# Shaping a minibinder for a DUF1330 protein

The target is a DUF1330 domain-containing protein from Actinomycetota, and the sequence used here may be just one domain of it. The site combines a helical surface with neighbouring strands, offering both charged and nonpolar side chains to a 93-residue minibinder.

Target sequence: MAGYAIITTEVRDESKHAEFLAGVTEAVKAHGGKFLVRGGRTETVAGNWTPSRVAVIEFESYEEAIRWENSSELAAIKGLRDESADVSKIIVEGV

Starting binder: HNLLGRLGARERAMLAAANVYESMDDYLNVSPEEAEEFKRRVLEIGGKYESAEDALKAAKELIKEDIRKNAPNAREPLLIVDAMVKKLIKEAQ

Predicted starting complex, target first:
């Protein structure tokens, strides 16, 4: 069963966030991840959820998505993320 | 690793720039064949410049032009390329 990271981002510093995004691409690929959504158009169709930027990453399993989240590759760029954006992230199992 | 040590600084920089382009595949709707052809163009442009910095600046503009053509509504990949190439230029100095 695939694993998914669902991520919402409120960007404060576009330049620094772009540096983070460059680094996260490598971390995702190193763990066999594939972006299914990467900052595309969003529209709220019900409720109060209005994220400005959404990413969805597919991994081979829930466990691999967790390994990616805890990876040294992602940890190395966490400072760029924290300085540039507010991020919410969950990992979910697919069917 | 030893192969990279035998290449000149400009050649190493251009290989890195080709990898920058490849890393944008999540945004680009191009075939693998089209992507490989464009990577060759990035490598070739390096031969027109003596310094790694100038070659990287030229490669950056070539990559951004291709992104504008093949992902015209995506601002994010242009910013990412700027960030990645800026880092490569610092490493080459």
């Amino acid at each position: 069963m695939a694993g998914y990271a669902i991520i919402t981002t409120e960007v404060r510093d576009e330049s620094k966030h772009a540096e983070f995004l460059a680094g996260v691409t490598e971390a995702v690929k190193a763990h066999g991840g594939k972006f299914l959504v990467r900052g595309g158009r969003t529209e709220t169709v019900a409720g109060n959820w209005t994220p400005s930027r959404v990413a969805v990453i597919e991994f081979e399993s829930y466990e691999e998505a967790i390994r990616w989240e805890n990876s040294s590759e992602l940890a190395a760029i966490k400072g760029l993320r924290d300085e540039s954006a507010d991020v919410s992230k969950i990992i979910v199992e697919g069917v | 690793h030893n192969l990279l040590g035998r290449l000149g600084a400009r050649e190493r920089a251009m290989l890195a720039a080709a990898n920058v382009y490849e890393s944008m595949d999540d945004y680009l709707n191009v075939s693998p064949e089209e992507a490989e052809e464009f990577k060759r163009r990035v490598l070739e442009i390096g031969g027109k410049y003596e310094s790694a910095e100038d070659a990287l600046k030229a490669a950056k503009e070539l990559i951004k032009e291709d992104i504008r053509k093949n992902a015209p509504n995506a601002r994010e990949p242009l910013l990412i390329v700027d960030a990645m190439v800026k880092k490569l230029i610092k490493e080459a100095q």

All structures and effects on binding described here come from computer modelling, not from measurement.

At the start, the binder's helix 1 sets D25 against the target's K29, D26 against its F35 and R38, and Y27 against its R38. Helix 4 lays R75, E76, L79, I80, A83 and M84 along the target's helical stretch from E14 to A22, and binder E76 also reaches the target's R53.

Every substitution is in the binder. Each variant is compared with the parent sequence, the best design so far, and its substitutions are carried forward only if it ranks better.

## The interface helices and the scaffold around them

What happens with S23I in helix 1 and E76S in helix 4?

The variant ranks far worse, and the model cannot place it reliably on the target. Binder S23 only grazes the target's T25 and K29, whereas E76 packs against target L21 and forms a salt bridge with R53. Serine is too short and lacks the charge for that pairing, a plausible cause, though the bulkier isoleucine could also contribute.

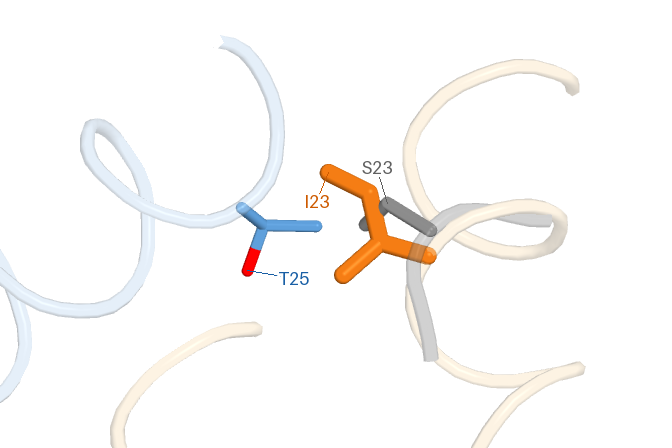
S23I near the target's T25, with the variant overlaid on the parent's pose; the old side chain is gray, the new one orange and the target's residues blue. In every panel, a dashed line is a polar contact in that particular model; the text counts only contacts that most of the models share.

How do K48N in helix 2 and D66E in helix 3 fare?

Together they rank better, and this variant becomes the parent sequence. Neither position makes a lasting contact with the target, before or after. Glutamate generally suits a helix better than aspartate, so the effect may lie within the binder, but the contacts do not explain it.

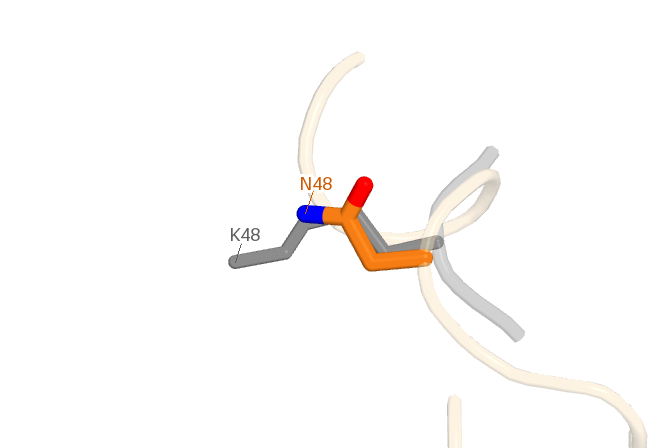
K48N, with the earlier binder overlaid on the new pose and no target residue near enough to show.

What comes of D26R in helix 1 with A83W in helix 4?

This pair ranks far worse and leaves the binding position uncertain. Binder D26 packs against the target's F35 and R38 and pairs with the charge of R38, so arginine would bring two positive groups together. Binder A83 sits against target A18 and E19, where tryptophan may be too large. Either could be responsible.

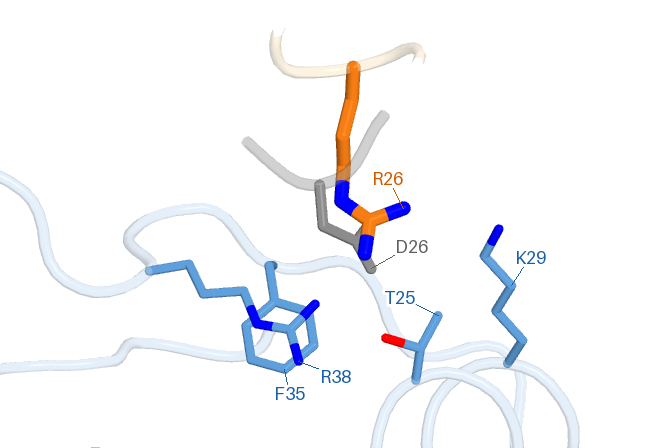
D26R overlaid on the parent's pose, among the target's T25, K29, F35 and R38.

## Helix 4 and the target's helical face

Where does E76F with L79R leave the design?

It ranks far worse, with no dependable model of the complex. Phenylalanine might still cover the target's L21, but it cannot replace the salt bridge from binder E76 to target R53. Binder L79 packs against target E14, and although arginine could in principle pair with that acid, no such benefit shows in this combination.

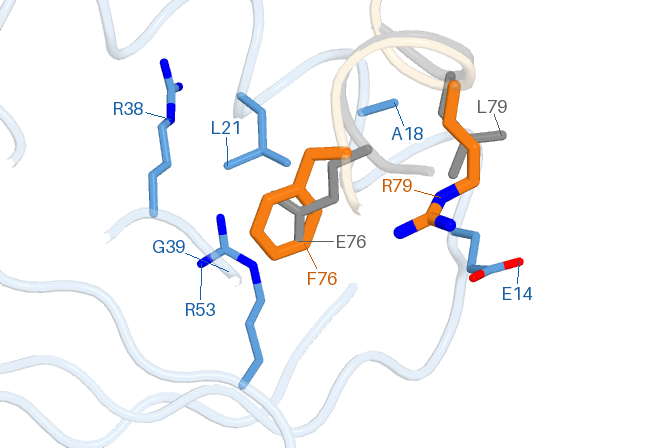
E76F and L79R overlaid on the parent's pose, near the target's E14, A18, L21, R38 and R53.

What is the effect of two aromatic substitutions, E76W and I80Y?

The result again ranks far worse, and no clear binding arrangement emerges. Tryptophan gives up the charge pairing with the target's R53. Binder I80 rests on target L21 and A22, a nonpolar patch that may leave too little room for a long ring with a polar tip.

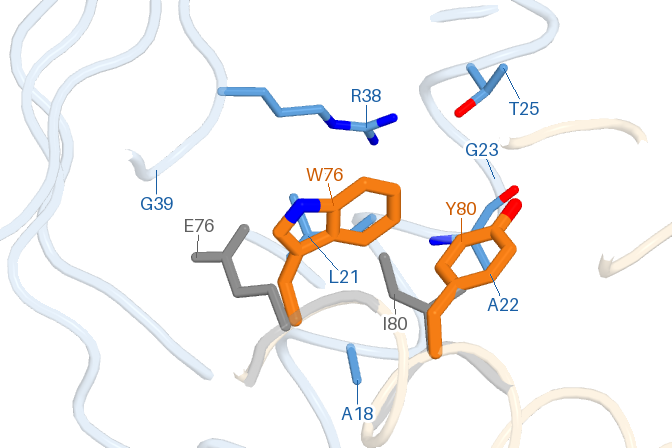
E76W and I80Y overlaid on the parent's pose, near the target's A18, L21, A22, T25 and R38.

How does the design respond to D25G in helix 1 and A83K in helix 4?

It ranks worse. Binder position 25 loses its salt bridge to the target's K29. The new K83 keeps alanine's contacts with target A18 and E19, and also packs against and hydrogen-bonds to S15. More contacts therefore do not guarantee a better design. Glycine may loosen helix 1, or lysine may fit awkwardly, and this variant cannot separate the two.

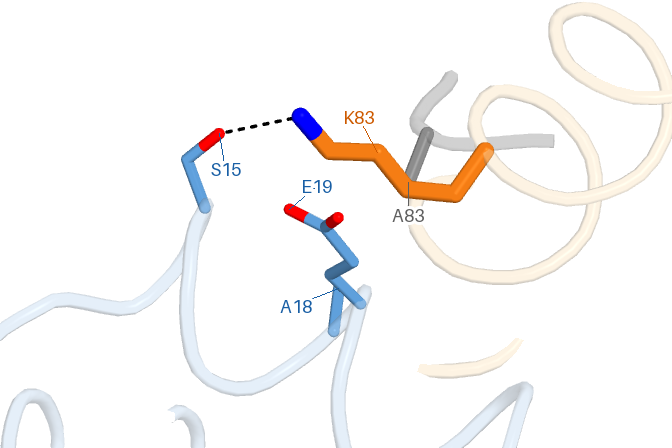
A83K beside the target's S15, A18 and E19.

## Binder Y27 and the target's R38

What follows from Y27H together with A83G?

This variant ranks far worse, and the model settles on no convincing complex. Binder Y27 both packs against the target's R38 and hydrogen-bonds to it, which the shorter histidine may be unable to match. Glycine removes the methyl group facing target A18 and E19 and tends to weaken a helix.

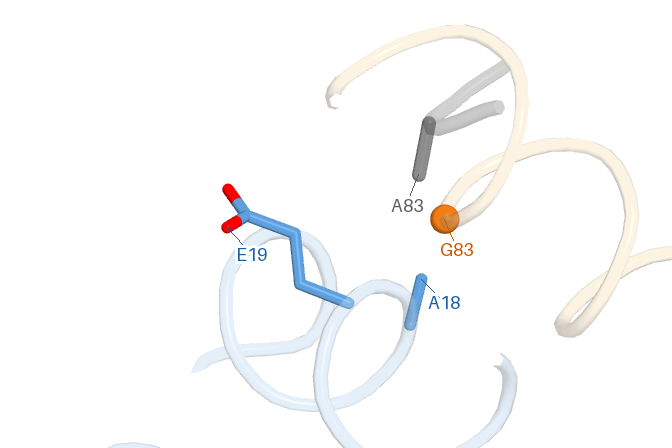
A83G next to the target's A18 and E19.

How do D25E and Y27D, both in helix 1, compare with the parent sequence?

They rank worse. Despite keeping its charge, binder E25 no longer holds on to the target's K29. D27 forms a salt bridge with target R38 in place of tyrosine's packing and hydrogen bond, but binder D26 loses its own bridge to R38 and its contact with F35. Binder E76 now packs against R38. The new acid seems to take over its neighbour's partner, leaving no extra charge pair to offset the missing ring.

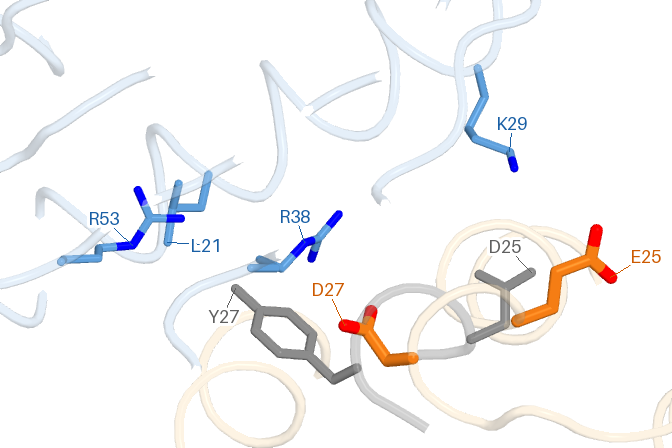
Y27D and D25E with the target's L21, K29, R38 and R53.

What about Y27E combined with I80A in helix 4?

The design ranks far worse, and its placement on the target becomes unreliable. Glutamate could attract the target's R38 but lacks tyrosine's flat packing surface. Alanine removes most of the side chain covering target L21 and A22, so both interface helices probably lose packing at once.

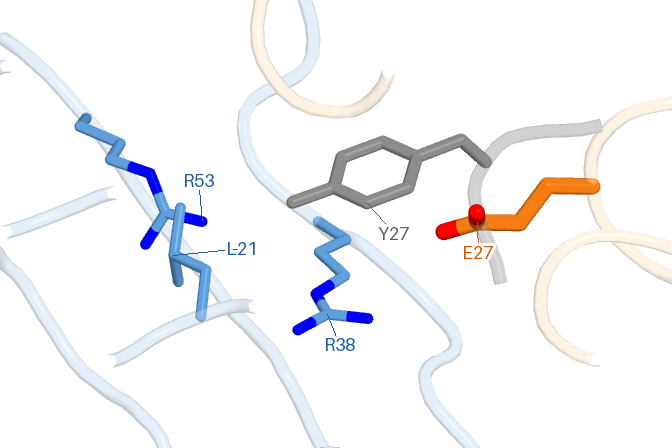
Y27E overlaid on the parent's pose, near the target's L21, R38 and R53.

## Binder I80, position 25 and outlying residues

What do R75N and I80V do in helix 4?

The variant ranks about the same, so the parent sequence stays. Binder N75 gives up arginine's salt bridge to the target's E14, while V80 still packs against target L21 and A22. Unless the two effects cancel, that bridge appears dispensable and a slightly smaller branched side chain is enough at position 80.

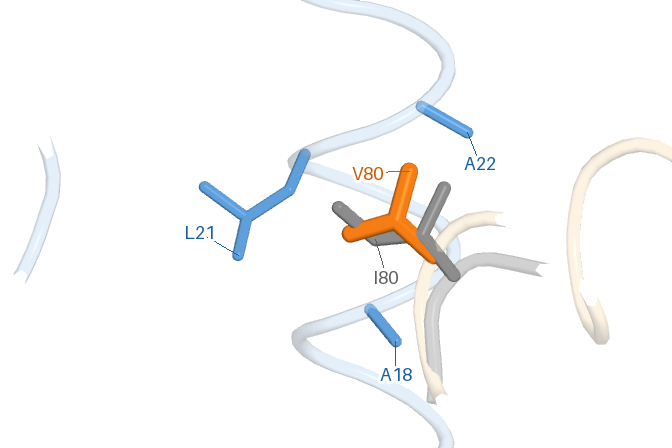
I80V against the target's A18, L21 and A22.

And if D25S is paired with I80A?

That combination ranks far worse, without a trustworthy pose. Serine cannot form the salt bridge from binder D25 to the target's K29, and alanine offers little to target L21 and A22. Both variants containing I80A fare this way while the valine variant holds level, suggesting that position 80 needs some nonpolar bulk.

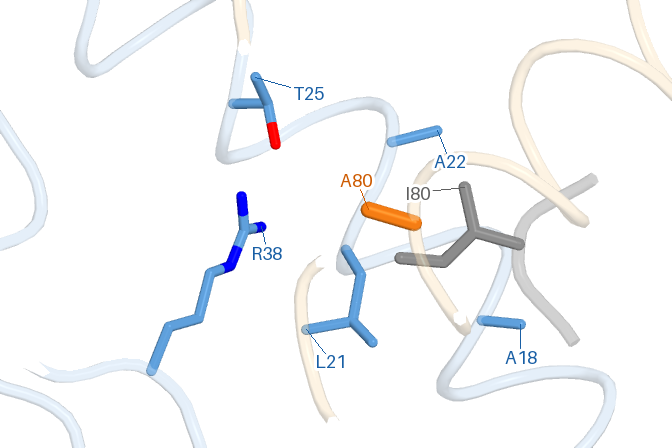
I80A with the target's A18, L21, A22, T25 and R38.

What results from D25I in helix 1 and V85F in helix 4?

This variant ranks far better and becomes the parent sequence. Binder I25 loses the salt bridge to the target's K29, and position 85 has no sustained target contact as either valine or phenylalanine. The gains lie elsewhere: binder S23 makes a backbone hydrogen bond to target R38, and binder M84 now packs against target T25. Meanwhile, binder D26 leaves target F35 and binder A83 leaves target A18.

The new hydrophobic side chains may alter the binder's own packing and reseat it slightly, though neither can be credited alone. The K29 bridge is evidently not required, so its loss need not explain the earlier setbacks at position 25.

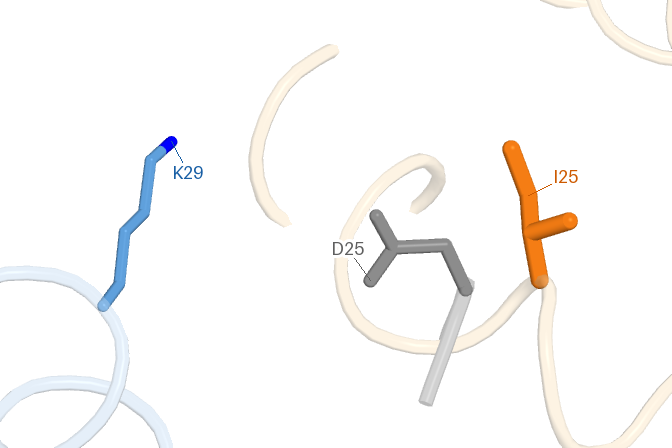
D25I beside the target's K29.

How does the design fare with L7E in a loop and E61A in helix 3?

Its rank is essentially unchanged, and neither substitution is kept. Both positions stay out of regular contact with the target, so moving a negative charge from one to the other leaves no evident mark on the interface.

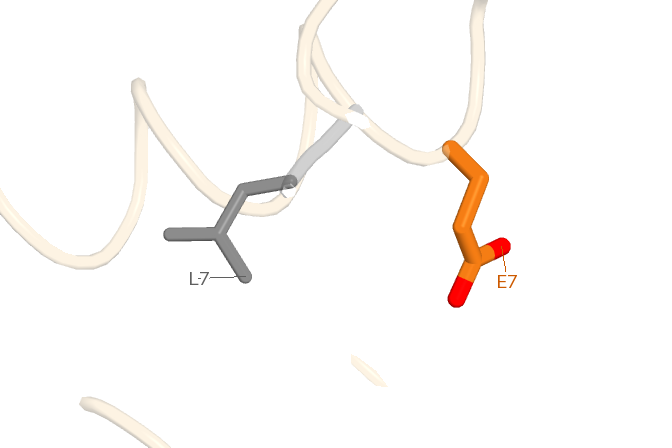
L7E, with the earlier binder overlaid on the new pose and no target residue within range.

## Helices 1 and 4 across the site

What is the outcome of D26Y with A83M?

The pair ranks far worse. Binder Y26 trades aspartate's packing and salt bridge with the target's R38 for packing against target T25, K29, K34 and F35, plus a hydrogen bond to the G33 backbone. Binder M83 touches target E19, as alanine does.

Elsewhere, binder E22 pairs with target K29, binder S23 meets target T25 and binder I80 meets target A18. However, S23 loses its backbone bond to R38, and binder M84 loses target T25. The many new contacts apparently cannot make up for a weaker hold on R38.

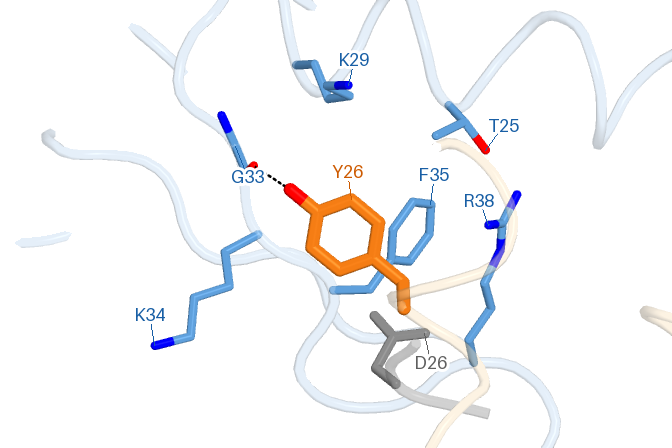
D26Y among the target's T25, K29, G33, K34, F35 and R38.

Where do Y27I and L79Y land?

They rank far worse, and the model finds no secure way to seat the binder. Isoleucine has neither the ring nor the hydroxyl that binder Y27 offers the target's R38. Tyrosine at binder position 79 may also crowd the spot where leucine rests against target E14.

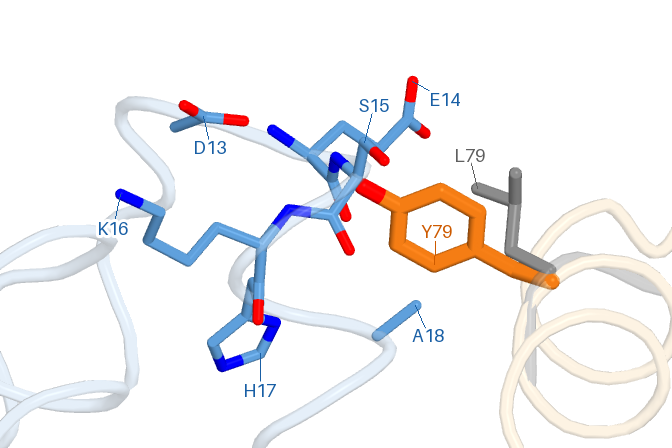
L79Y overlaid on the parent's pose, beside the target's stretch from D13 to A18.

What happens when Y27H is paired with K87E in helix 4?

This variant ranks far worse. Binder H27 still packs against the target's R38 but makes no hydrogen bond, and R38 also loses the backbone bond from binder S23 and the salt bridge from binder D26. Binder K87 only brushes target E26, and glutamate loses even that. Repulsion there is possible, but the wider losses suggest that tyrosine helps organise the contacts around R38.

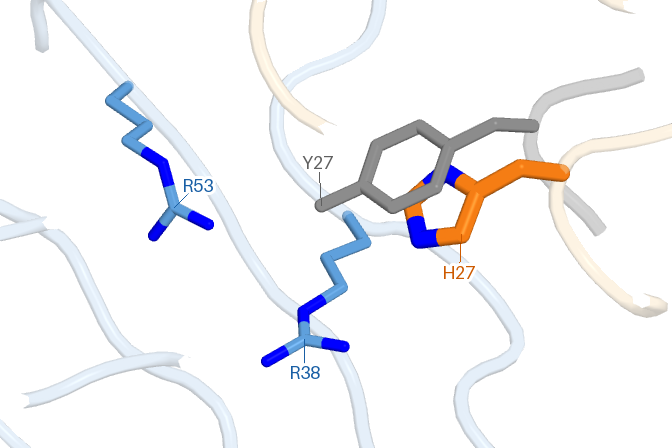
Y27H with the target's R38 and R53.

How do the neighbouring substitutions A83E and M84V turn out?

Together they rank far worse. Binder E83 moves off the target's E19, perhaps repelled by its like charge, to pack against S15 and A18 and hydrogen-bond to S15. Binder M84 covers target A22 and T25, whereas the shorter valine only skims A22. The new polar contact seems poor compensation for the lost packing.

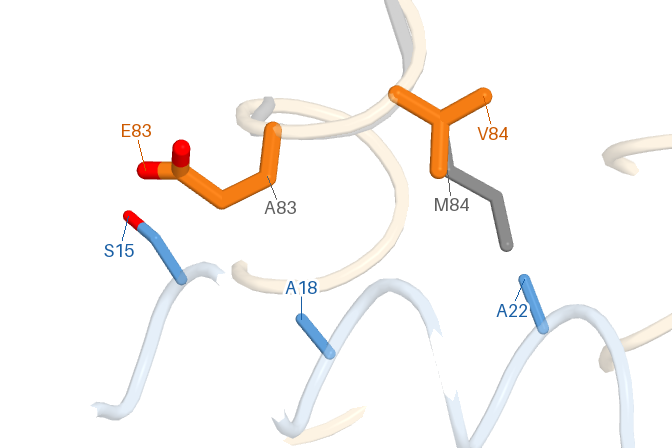
A83E and M84V near the target's S15, A18 and A22, with the earlier binder overlaid on the new pose.

What do S23A and M84D bring?

The design ranks far worse. Binder A23 lies only loosely against the target's T25 and R38, and the backbone bond to R38 is gone. Alanine has the same backbone groups as serine, so that loss probably reflects a shift in position. Binder D84, short and charged, scarcely reaches target A22 and leaves T25. Binder E76 gains packing against target R53, without rescuing the variant.

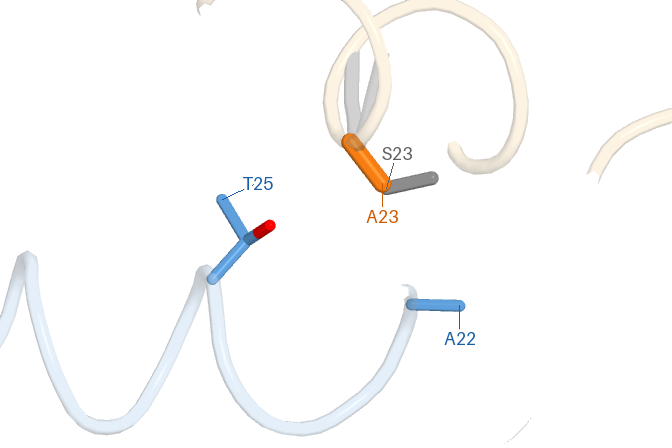
S23A near the target's A22 and T25, with the earlier binder overlaid on the new pose.

## The complex as a whole

The best design carries D25I, K48N, D66E and V85F. It ranks far better than the start and has a confidently predicted interface, although none of the four new side chains makes a steady contact with the target.

Final binder: HNLLGRLGARERAMLAAANVYESMIDYLNVSPEEAEEFKRRVLEIGGNYESAEDALKAAKELIKEEIRKNAPNAREPLLIVDAMFKKLIKEAQ

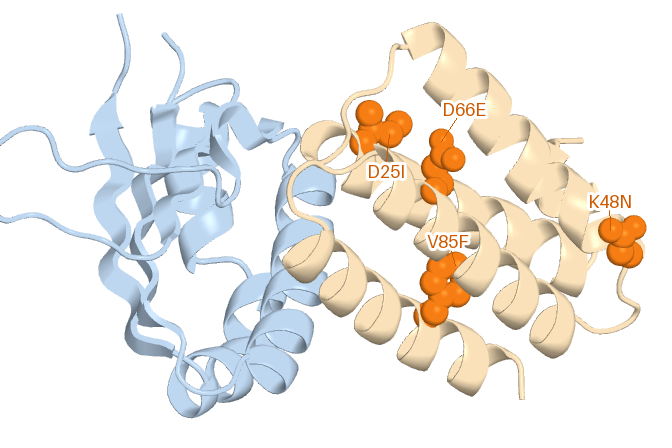
The whole final complex, with the target pale blue, the binder pale orange and the side chains that differ from the start as orange spheres.

Because substitutions come in pairs, preferences at single positions remain inferences. On the strands, the predictions favor surrounding the target's R38 with an acid at binder position 26, tyrosine at 27 and a backbone hydrogen bond from S23. They also favor glutamate at 76, packing against target L21 while pairing with R53.

Along the target's helical face, they favor a nonpolar strip on the binder: leucine at 79 against E14, isoleucine or valine at 80 on L21 and A22, alanine at 83 against E19, and methionine at 84 reaching A22 and T25. The salt bridges to target K29 and E14 look optional, and positions outside the contact surface are worth exploring.

The predictions argue against removing the acids at binder positions 26 and 76, replacing Y27 or L79, putting alanine or a large ring at 80, changing A83, or shortening M84. Above all, they discourage buying extra contacts at the expense of those around the target's R38.